The target was a bacterial DUF2132 domain-containing protein.

Target sequence: MSTPQPNNPLHGITLESMLTELVAHYGWARLGELIEIRCFNHDPSIKSSLTFLRRTPWARSQVEALYLQLKRAPAAPSDGKAGFIKPRRG

Starting antibody Fv, with heavy (HC) and light (LC) chains each numbered sequentially: VH: QITLKESGPTLVKPTQTLTLTCTVSGFSLADENMHWIRQPPGKALEWLGVIKSGGRKFYNAAFMSRLTITKDNSKNQVVLTMNNMDPVDTATYYCARASREIGEFEYWGQGTLVTVSS VL: DIQMTQSPSSLSASVGDRVTITCKASQDIVEYLAWYQQKPGKAPKLLIYDADNLYTGVPDRFSGSGYGTDFTFTISSLQPEDIATYFCQQNVTMLTTFGQGTKLEIK

The two are predicted to dock like this:
């Protein structure tokens, strides 16, 4: 069992708070393009999405990665937007 | 009542572009999501993509470079275009409607076999 | 991509037998698994959604169970009209994926 890292960029941030901020910023439609999971694309809601994400670490990791990406300064060119150019699934 | 029917060529030569049309009746394309799914002979179904009721599209990354799905709501038509066909693309092609309530494919067309050969 | 692995690939059983088919997902899909029946030359028909919910009009001899990665489809008493190939499908990602199918024959 490892000790918490004080410099963890997600320290003190709940999954609900991350999701709420992502939805406020992108809206459900854009969020569902950036993270192509059912709960963002089929009858989405904060409640149903939290239920799914709490059960599924692989999906939660994608949400956390996108959240950290959002919290960085928006200096990156828009041509690098993840939703328009998807990484190859592997 | 609700019907979906695929139409288009049944024989295509390698490198050619395939265009298939799904004609629907009994519902509005403005209200429903429409999918294309194929089944190579004796093999598993492969999802190709979806055009959602509002026009947003999602594609299987394996086909995304050569696949386009469009629709015309007034004509009740959903169109699949797949460039650079190869013999491995030989399959029965289906259009299907996903249920908004269940999220699964409730309605399928009868399918059309497309053979890709010289 | 989430891979769906079915077993067995084929099986033969007698009318009245209990038939069991399994499906395994390469990643946790919670309950978002569907089962379809496909007869030769026909499109698939939806039987079960969300792992254990019977679709409208489907006979109750068909059932499903499972959660996470391991799922089971059961026909409680096989009927002659059940000759078909059966497929599972995960629907937790937009890239939905299907099992290779189980061909069911009656002796």
């Amino acid at each position: 069992m490892s000790t918490p890292q004080p410099n963890n960029p997600l320290h003190g941030i709940t999954l609900e708070s991350m999701l709420t901020e992502l939805v406020a910023h992108y809206g459900w439609a854009r969020l569902g393009e950036l993270i192509e999971i059912r709960c963002f694309n089929h009858d989405p809601s904060i409640k149903s999405s939290l239920t799914f994400l709490r059960r599924t670490p692989w999906a939660r990791s994608q949400v956390e990665a996108l959240y950290l990406q959002l919290k960085r300064a928006p200096a990156a060119p828009s041509d690098g937007k993840a939703g328009f150019i998807k990484p190859r699934r592997g | 009542q609700i019907t979906l029917k695929e139409s288009g060529p049944t024989l295509v030569k390698p490198t050619q572009t395939l265009t298939l049309t799904c004609t629907v009746s009994g519902f509005s394309l403005a209200d429903e999501n429409m999918h294309w799914i194929r089944q190579p002979p004796g093999k598993a179904l492969e999802w190709l993509g979806v055009i959602k009721s509002g026009g947003r599209k999602f594609y299987n990354a394996a086909f995304m470079s050569r696949l386009t799905i469009t629709k015309d709501n007034s004509k009740n038509q959903v169109v699949l275009t797949m460039n650079n066909m190869d013999p491995v693309d030989t399959a029965t092609y289906y259009c299907a409607r996903a249920s908004r309530e269940i999220g699964e494919f409730e309605y399928w067309g009868q399918g059309t076999l497309v053979t890709v050969s010289s | 991509d989430i891979q769906m692995t079915q077993s067995p690939s084929s099986l033969s059983a007698s009318v009245g037998d209990r038939v069991t088919i399994t499906c395994k997902a390469s990643q946790d899909i919670v309950e978002y698994l569907a089962w379809y029946q496909q007869k030769p030359g026909k499109a698939p028909k939806l039987l079960i959604y969300d792992a254990d919910n019977l679709y409208t009009g489907v006979p109750d001899r068909f059932s499903g169970s499972g959660y996470g990665t391991d799922f089971t489809f059961t026909i409680s008493s096989l009927q002659p009209e059940d000759i078909a190939t059966y497929f599972c499908q995960q629907n937790v990602t937009m890239l939905t994926t299907f099992g290779q199918g189980t061909k069911l024959e009656i002796k």

All structures and binding changes here were predicted by computation rather than measured.

## Mutant 1

Predicted binding after HC F58S and LC Y32L deteriorated, so the starting design remained the running best. HC F58 had rested against target G32, E33 and E36; serine offered only a hydrogen bond to E36. LC Y32 had covered target R38 and F52, whereas leucine just grazed R38. Losing either aromatic surface could have been responsible.

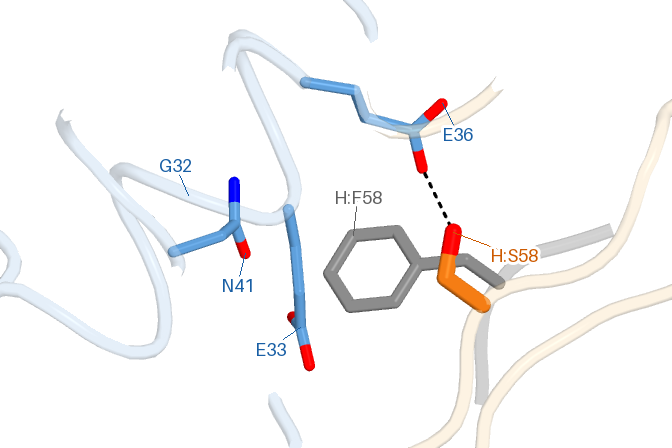
HC F58S beside target G32, E33, E36 and N41, with the old side chain gray, the new one orange and target residues blue. These views use one predicted model apiece and draw its polar contacts as dashes; only those that persist from model to model count as bonds in the text.

## Mutant 2

Scoring HC E101A with HC I102T suggested better binding, and the pair entered the running best. In CDR-H3, A101 stayed peripheral and T102 lost isoleucine's backbone hydrogen bond to target R38. That arginine also switched its salt bridge from HC E104 to LC D50. These exchanges did not clearly explain the gain, and neither swap could be credited alone.

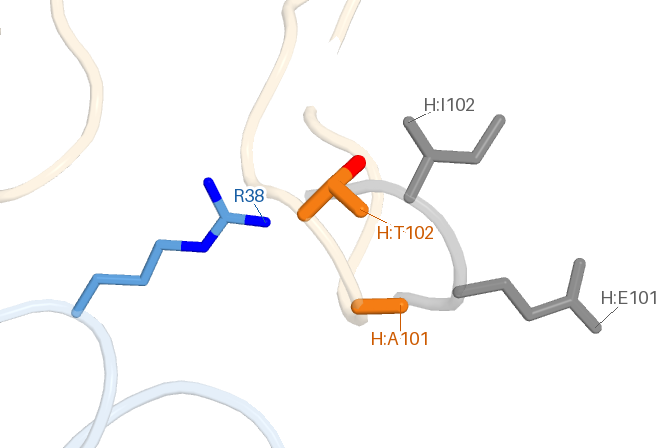
HC E101A and I102T near target R38.

## Mutant 3

The LC N91Q and V92W mutant was predicted to bind far worse and was dropped. LC N91 had only brushed target R38, but LC V92 had hydrogen-bonded with it backbone to backbone while nestling against target F52 and W58. No reliable pose emerged, leaving the new contacts unknown.

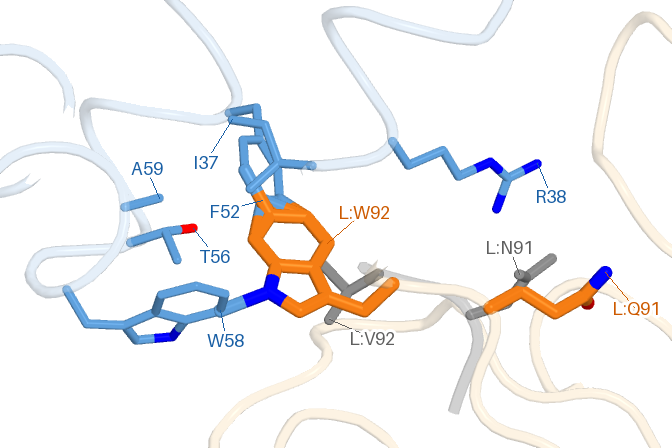
LC N91Q and V92W with target R38, F52 and W58.

## Mutant 4

Modelled binding after LC V92Y alone fell far below the running best. Again the complex could not be placed with confidence. Tyrosine was probably too large for the space valine occupied beside target F52 and W58.

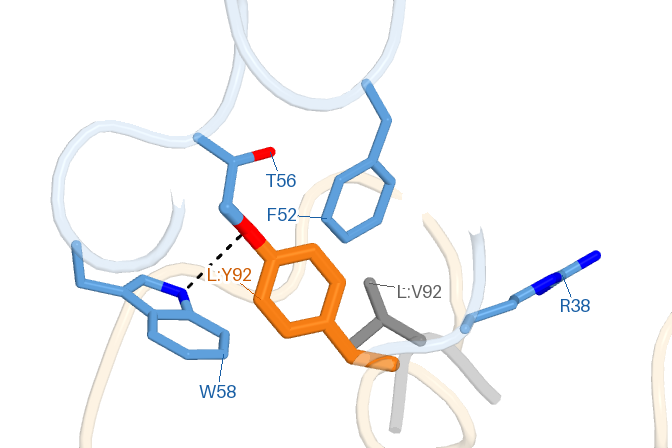
LC V92Y with target R38, F52, T56 and W58.

## Mutant 5

Scoring HC K52F with HC F58S suggested poorer binding, and neither was kept. HC K52 had hydrogen-bonded to the backbone of target N41; phenylalanine, lacking a side-chain donor, simply leaned on that residue. HC S58 again traded broad packing for a hydrogen bond to target E36. Either exchange might have been costly.

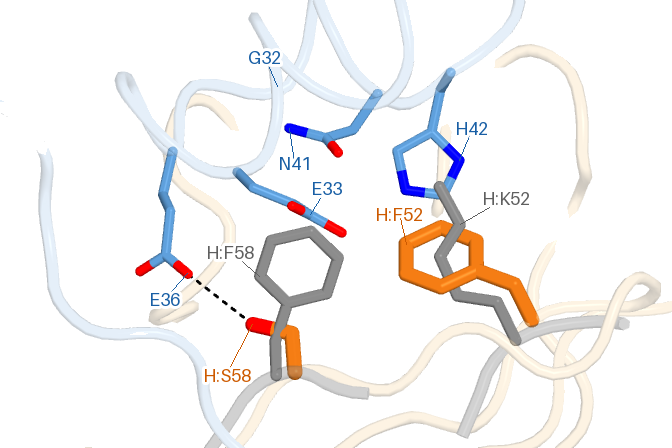
HC K52F and F58S beside target G32, E33, E36 and N41.

## Mutant 6

The HC F58N and T102I mutant was expected to bind far worse than the running best. HC N58 only skimmed target G32, E36 and N41, while the restored HC I102 regained its backbone hydrogen bond to target R38. Lost ring packing was a plausible cause, though the reversion may have contributed.

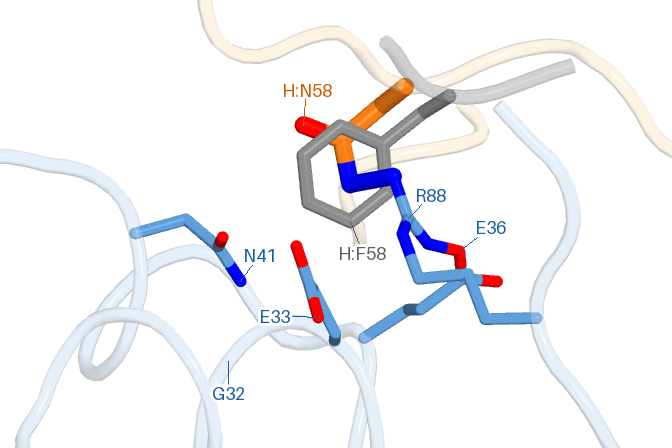
HC F58N beside target G32, E33, E36 and N41.

## Mutant 7

Computed binding after LC V92M deteriorated sharply, and valine stayed. No dependable pose showed what became of the contacts with target R38, F52 and W58. Even a flexible hydrophobic replacement fared badly, hinting that the site needed valine's compact, branched shape.

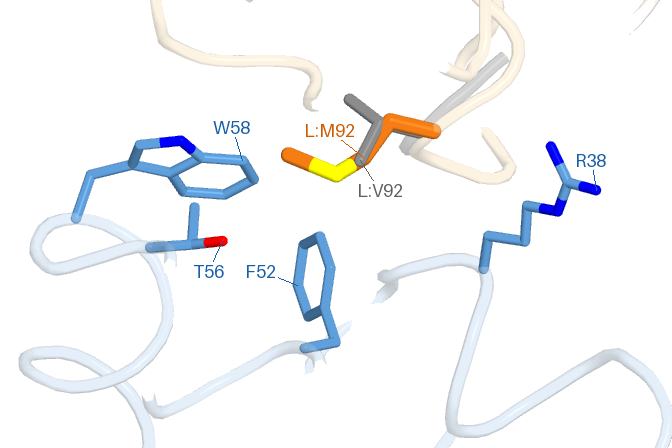
LC V92M laid onto the earlier design's pose, with target R38, F52 and W58.

## Mutant 8

Scoring LC T93I suggested better binding, and the swap joined the running best. Threonine in this CDR-L3 position had lain against target W58; isoleucine kept that contact and also reached target I37. Replacing a hydroxyl with a larger nonpolar group probably suited these two hydrophobic neighbours.

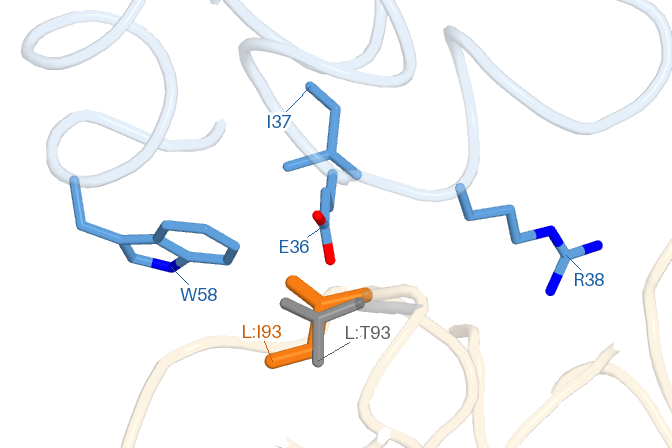
LC T93I with target E36, I37, R38 and W58.

## Mutant 9

The HC G103I and LC V92L mutant was predicted to bind far worse and was set aside. HC G103 had scarcely met target H42, while LC V92 had engaged target R38, F52 and W58. The new pose was too uncertain to interpret. The result matched the other enlargements of LC V92, although losing a flexible glycine could also have mattered.

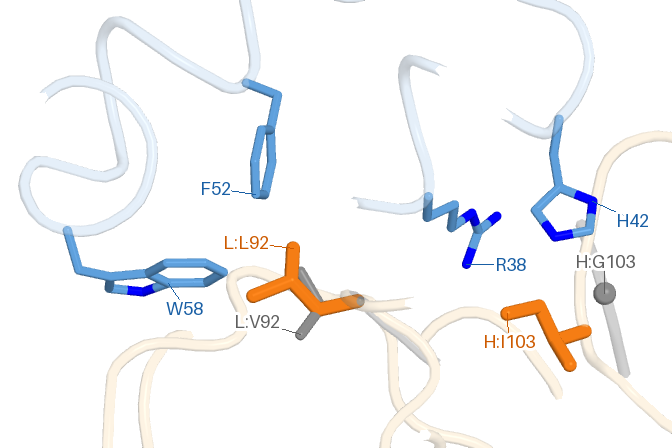
HC G103I and LC V92L laid onto the earlier design's pose, with target R38, H42, F52 and W58.

## Mutant 10

Predicted binding after LC M94L deteriorated greatly, so methionine remained. Leucine preserved both the backbone hydrogen bond with target E36 and the packing against E36 and N41. Elsewhere, HC F58 lost touch with target G32 and HC T102 gained a backbone hydrogen bond to target R38. These modest changes did not explain so large a drop.

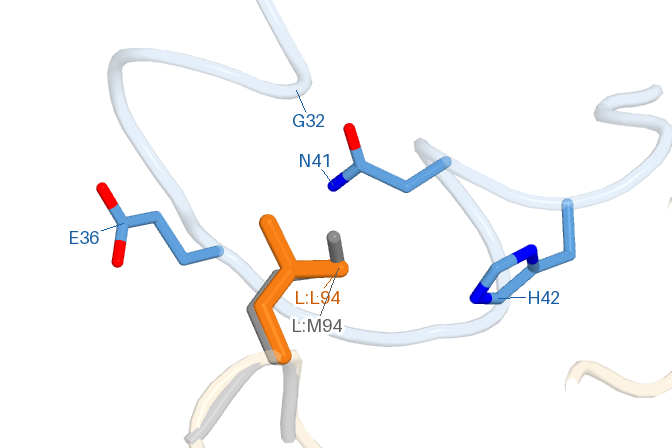
LC M94L, with the old binder laid onto the new pose, near target G32, E36 and N41.

## Mutant 11

Scoring HC K52W with HC F58S pointed to poorer binding than the running best. Tryptophan lay against target N41 and H42 but gave up lysine's hydrogen bond to the N41 backbone. Serine made no lasting contact. A new ring in CDR-H2 apparently could not make up for the original pair.

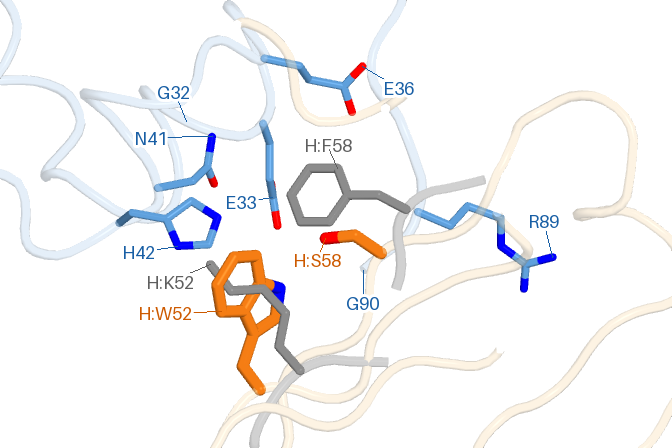
HC K52W and F58S beside target G32, E33, E36, N41 and H42.

## Mutant 12

The HC T102W and LC V92P mutant was modelled as binding far worse and was discarded. Tryptophan extended threonine's contact with target R38 to I37, and proline retained valine's backbone bond and packing. However, the pose shifted, and CDR-H2 lost its contacts with target A29, G32 and the N41 backbone. That loss may have outweighed new LC contacts with target R55 and W58.

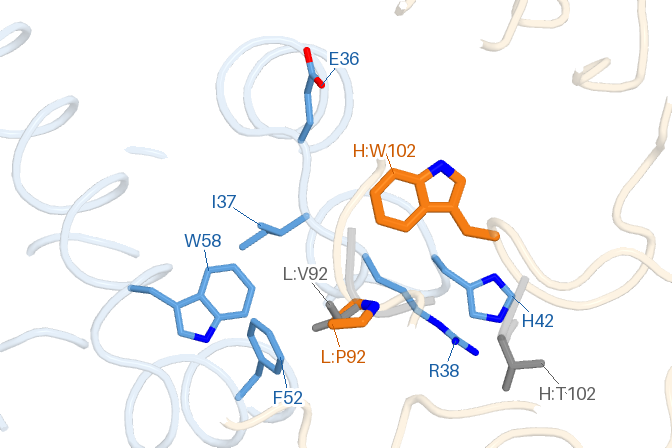
HC T102W and LC V92P with target I37, R38, F52 and W58.

## Mutant 13

Computed binding after HC F58S and HC A101P deteriorated, leaving the running best unchanged. Serine hydrogen-bonded to target E36 in place of the ring's packing, while proline, like alanine, hardly reached the target. New hydrogen bonds from HC T102 and LC N91 to target R38 apparently did not compensate.

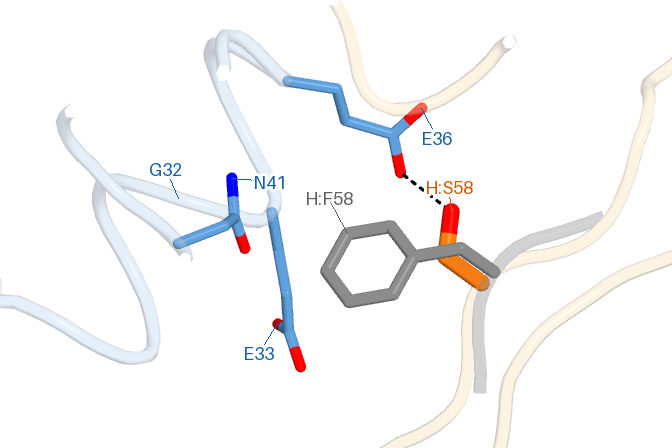
HC F58S beside target G32, E33, E36 and N41.

## Mutant 14

Scoring HC F105L with LC V30T suggested better binding, and both entered the running best. LC T30, similar in shape to valine, still sat against target F52 and R55. HC position 105 made no persistent target contact before or after. HC T102 gained a backbone hydrogen bond to target R38, so CDR-H3 may have settled differently, but the swaps' contributions could not be separated.

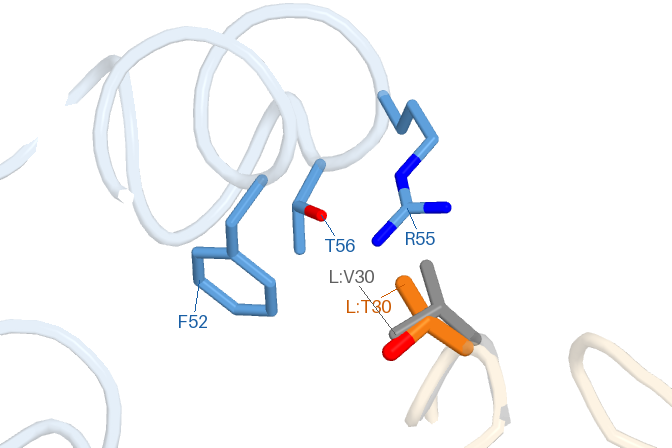
LC V30T with target F52, R55 and T56.

## Mutant 15

The HC F58R and LC N91W mutant was predicted to bind far worse and was not kept. Where phenylalanine had packed, arginine formed a salt bridge with target E36 and hydrogen bonds to N41 and the G32 backbone. LC W91 turned a glancing contact with target R38 into a backbone hydrogen bond. These added bonds left the decline unexplained; the cost of burying charge or accommodating tryptophan may have dominated.

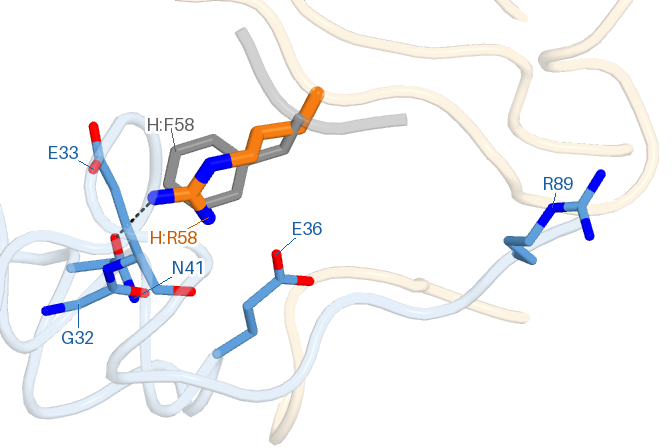
HC F58R beside target G32, E33, E36 and N41.

## Mutant 16

Predicted binding after HC Y59N and HC G103Q remained comparable, and the running best stood. Asparagine lost tyrosine's contacts with target R89 and G90. Glutamine packed against and hydrogen-bonded to target H42, which glycine had only brushed. The loss and gain may have cancelled, or both may have mattered little.

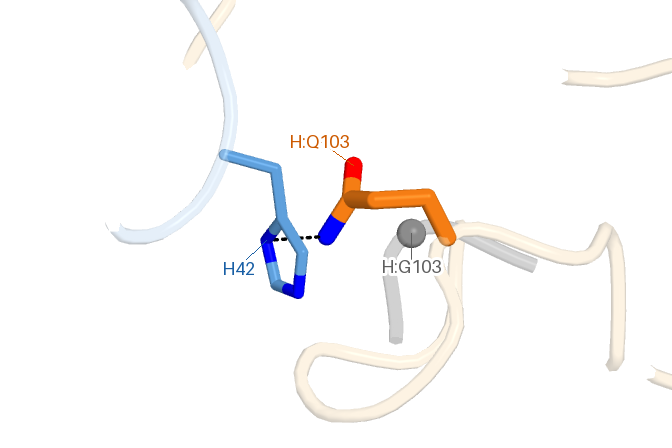
HC G103Q with target H42.

## Mutant 17

Scoring LC M94Y suggested much poorer binding, and the swap was dropped. Tyrosine kept the backbone hydrogen bond with target E36 and the contact with N41, but no longer packed against E36. As with leucine here, HC F58 lost target G32. Methionine's slender side chain may have helped seat that ring.

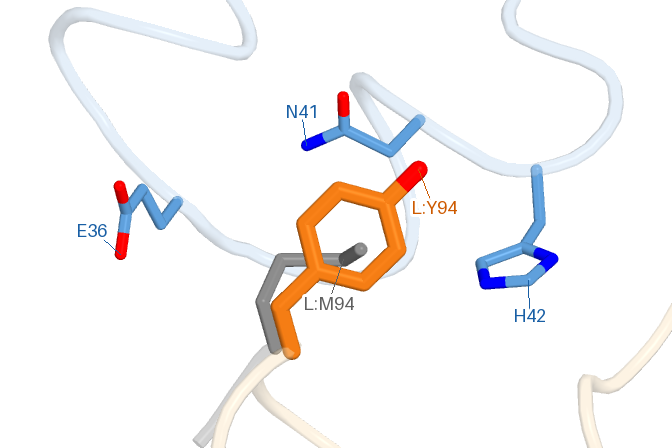
LC M94Y with target E36, N41 and H42.

## Overall best

Mutant 14 was the overall best, carrying HC E101A, I102T and F105L with LC V30T and T93I. It was predicted to bind far better than the start, with a confidently modelled interface.

Final sequence: VH: QITLKESGPTLVKPTQTLTLTCTVSGFSLADENMHWIRQPPGKALEWLGVIKSGGRKFYNAAFMSRLTITKDNSKNQVVLTMNNMDPVDTATYYCARASRATGELEYWGQGTLVTVSS VL: DIQMTQSPSSLSASVGDRVTITCKASQDITEYLAWYQQKPGKAPKLLIYDADNLYTGVPDRFSGSGYGTDFTFTISSLQPEDIATYFCQQNVIMLTTFGQGTKLEIK

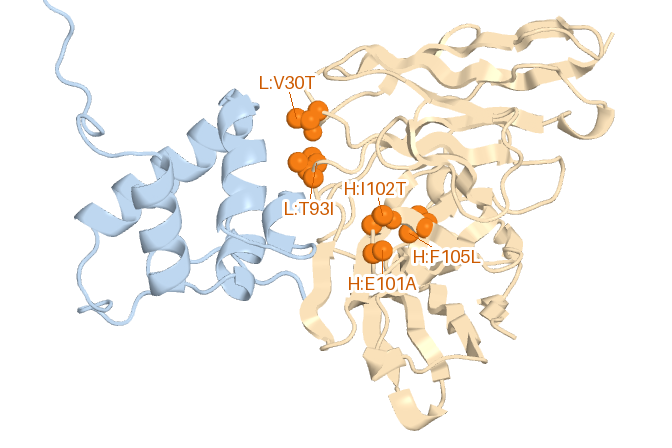
The final complex, with the target pale blue, the binder pale orange and side chains that differ from the start as orange spheres.

The predictions favored a closely fitted, hydrophobic CDR-L3: compact LC V92 against target F52 and W58, nonpolar LC I93 against I37 and W58, and unbranched LC M94 against E36 and N41. Backbone hydrogen bonds tied this loop to target E36 and R38. In CDR-H2, they favored keeping aromatic HC F58 over target G32, E33 and E36, with HC K52 donating a hydrogen bond to the N41 backbone, although both were tested only in paired swaps. Acidic HC E104 and LC D50 met target R38, and LC E31 met target R55, but these were never varied.

The changes to avoid, by these predictions, were enlarging LC V92, putting leucine or tyrosine at LC 94, and probably exchanging the HC F58 ring for a polar side chain, even one offering extra hydrogen bonds.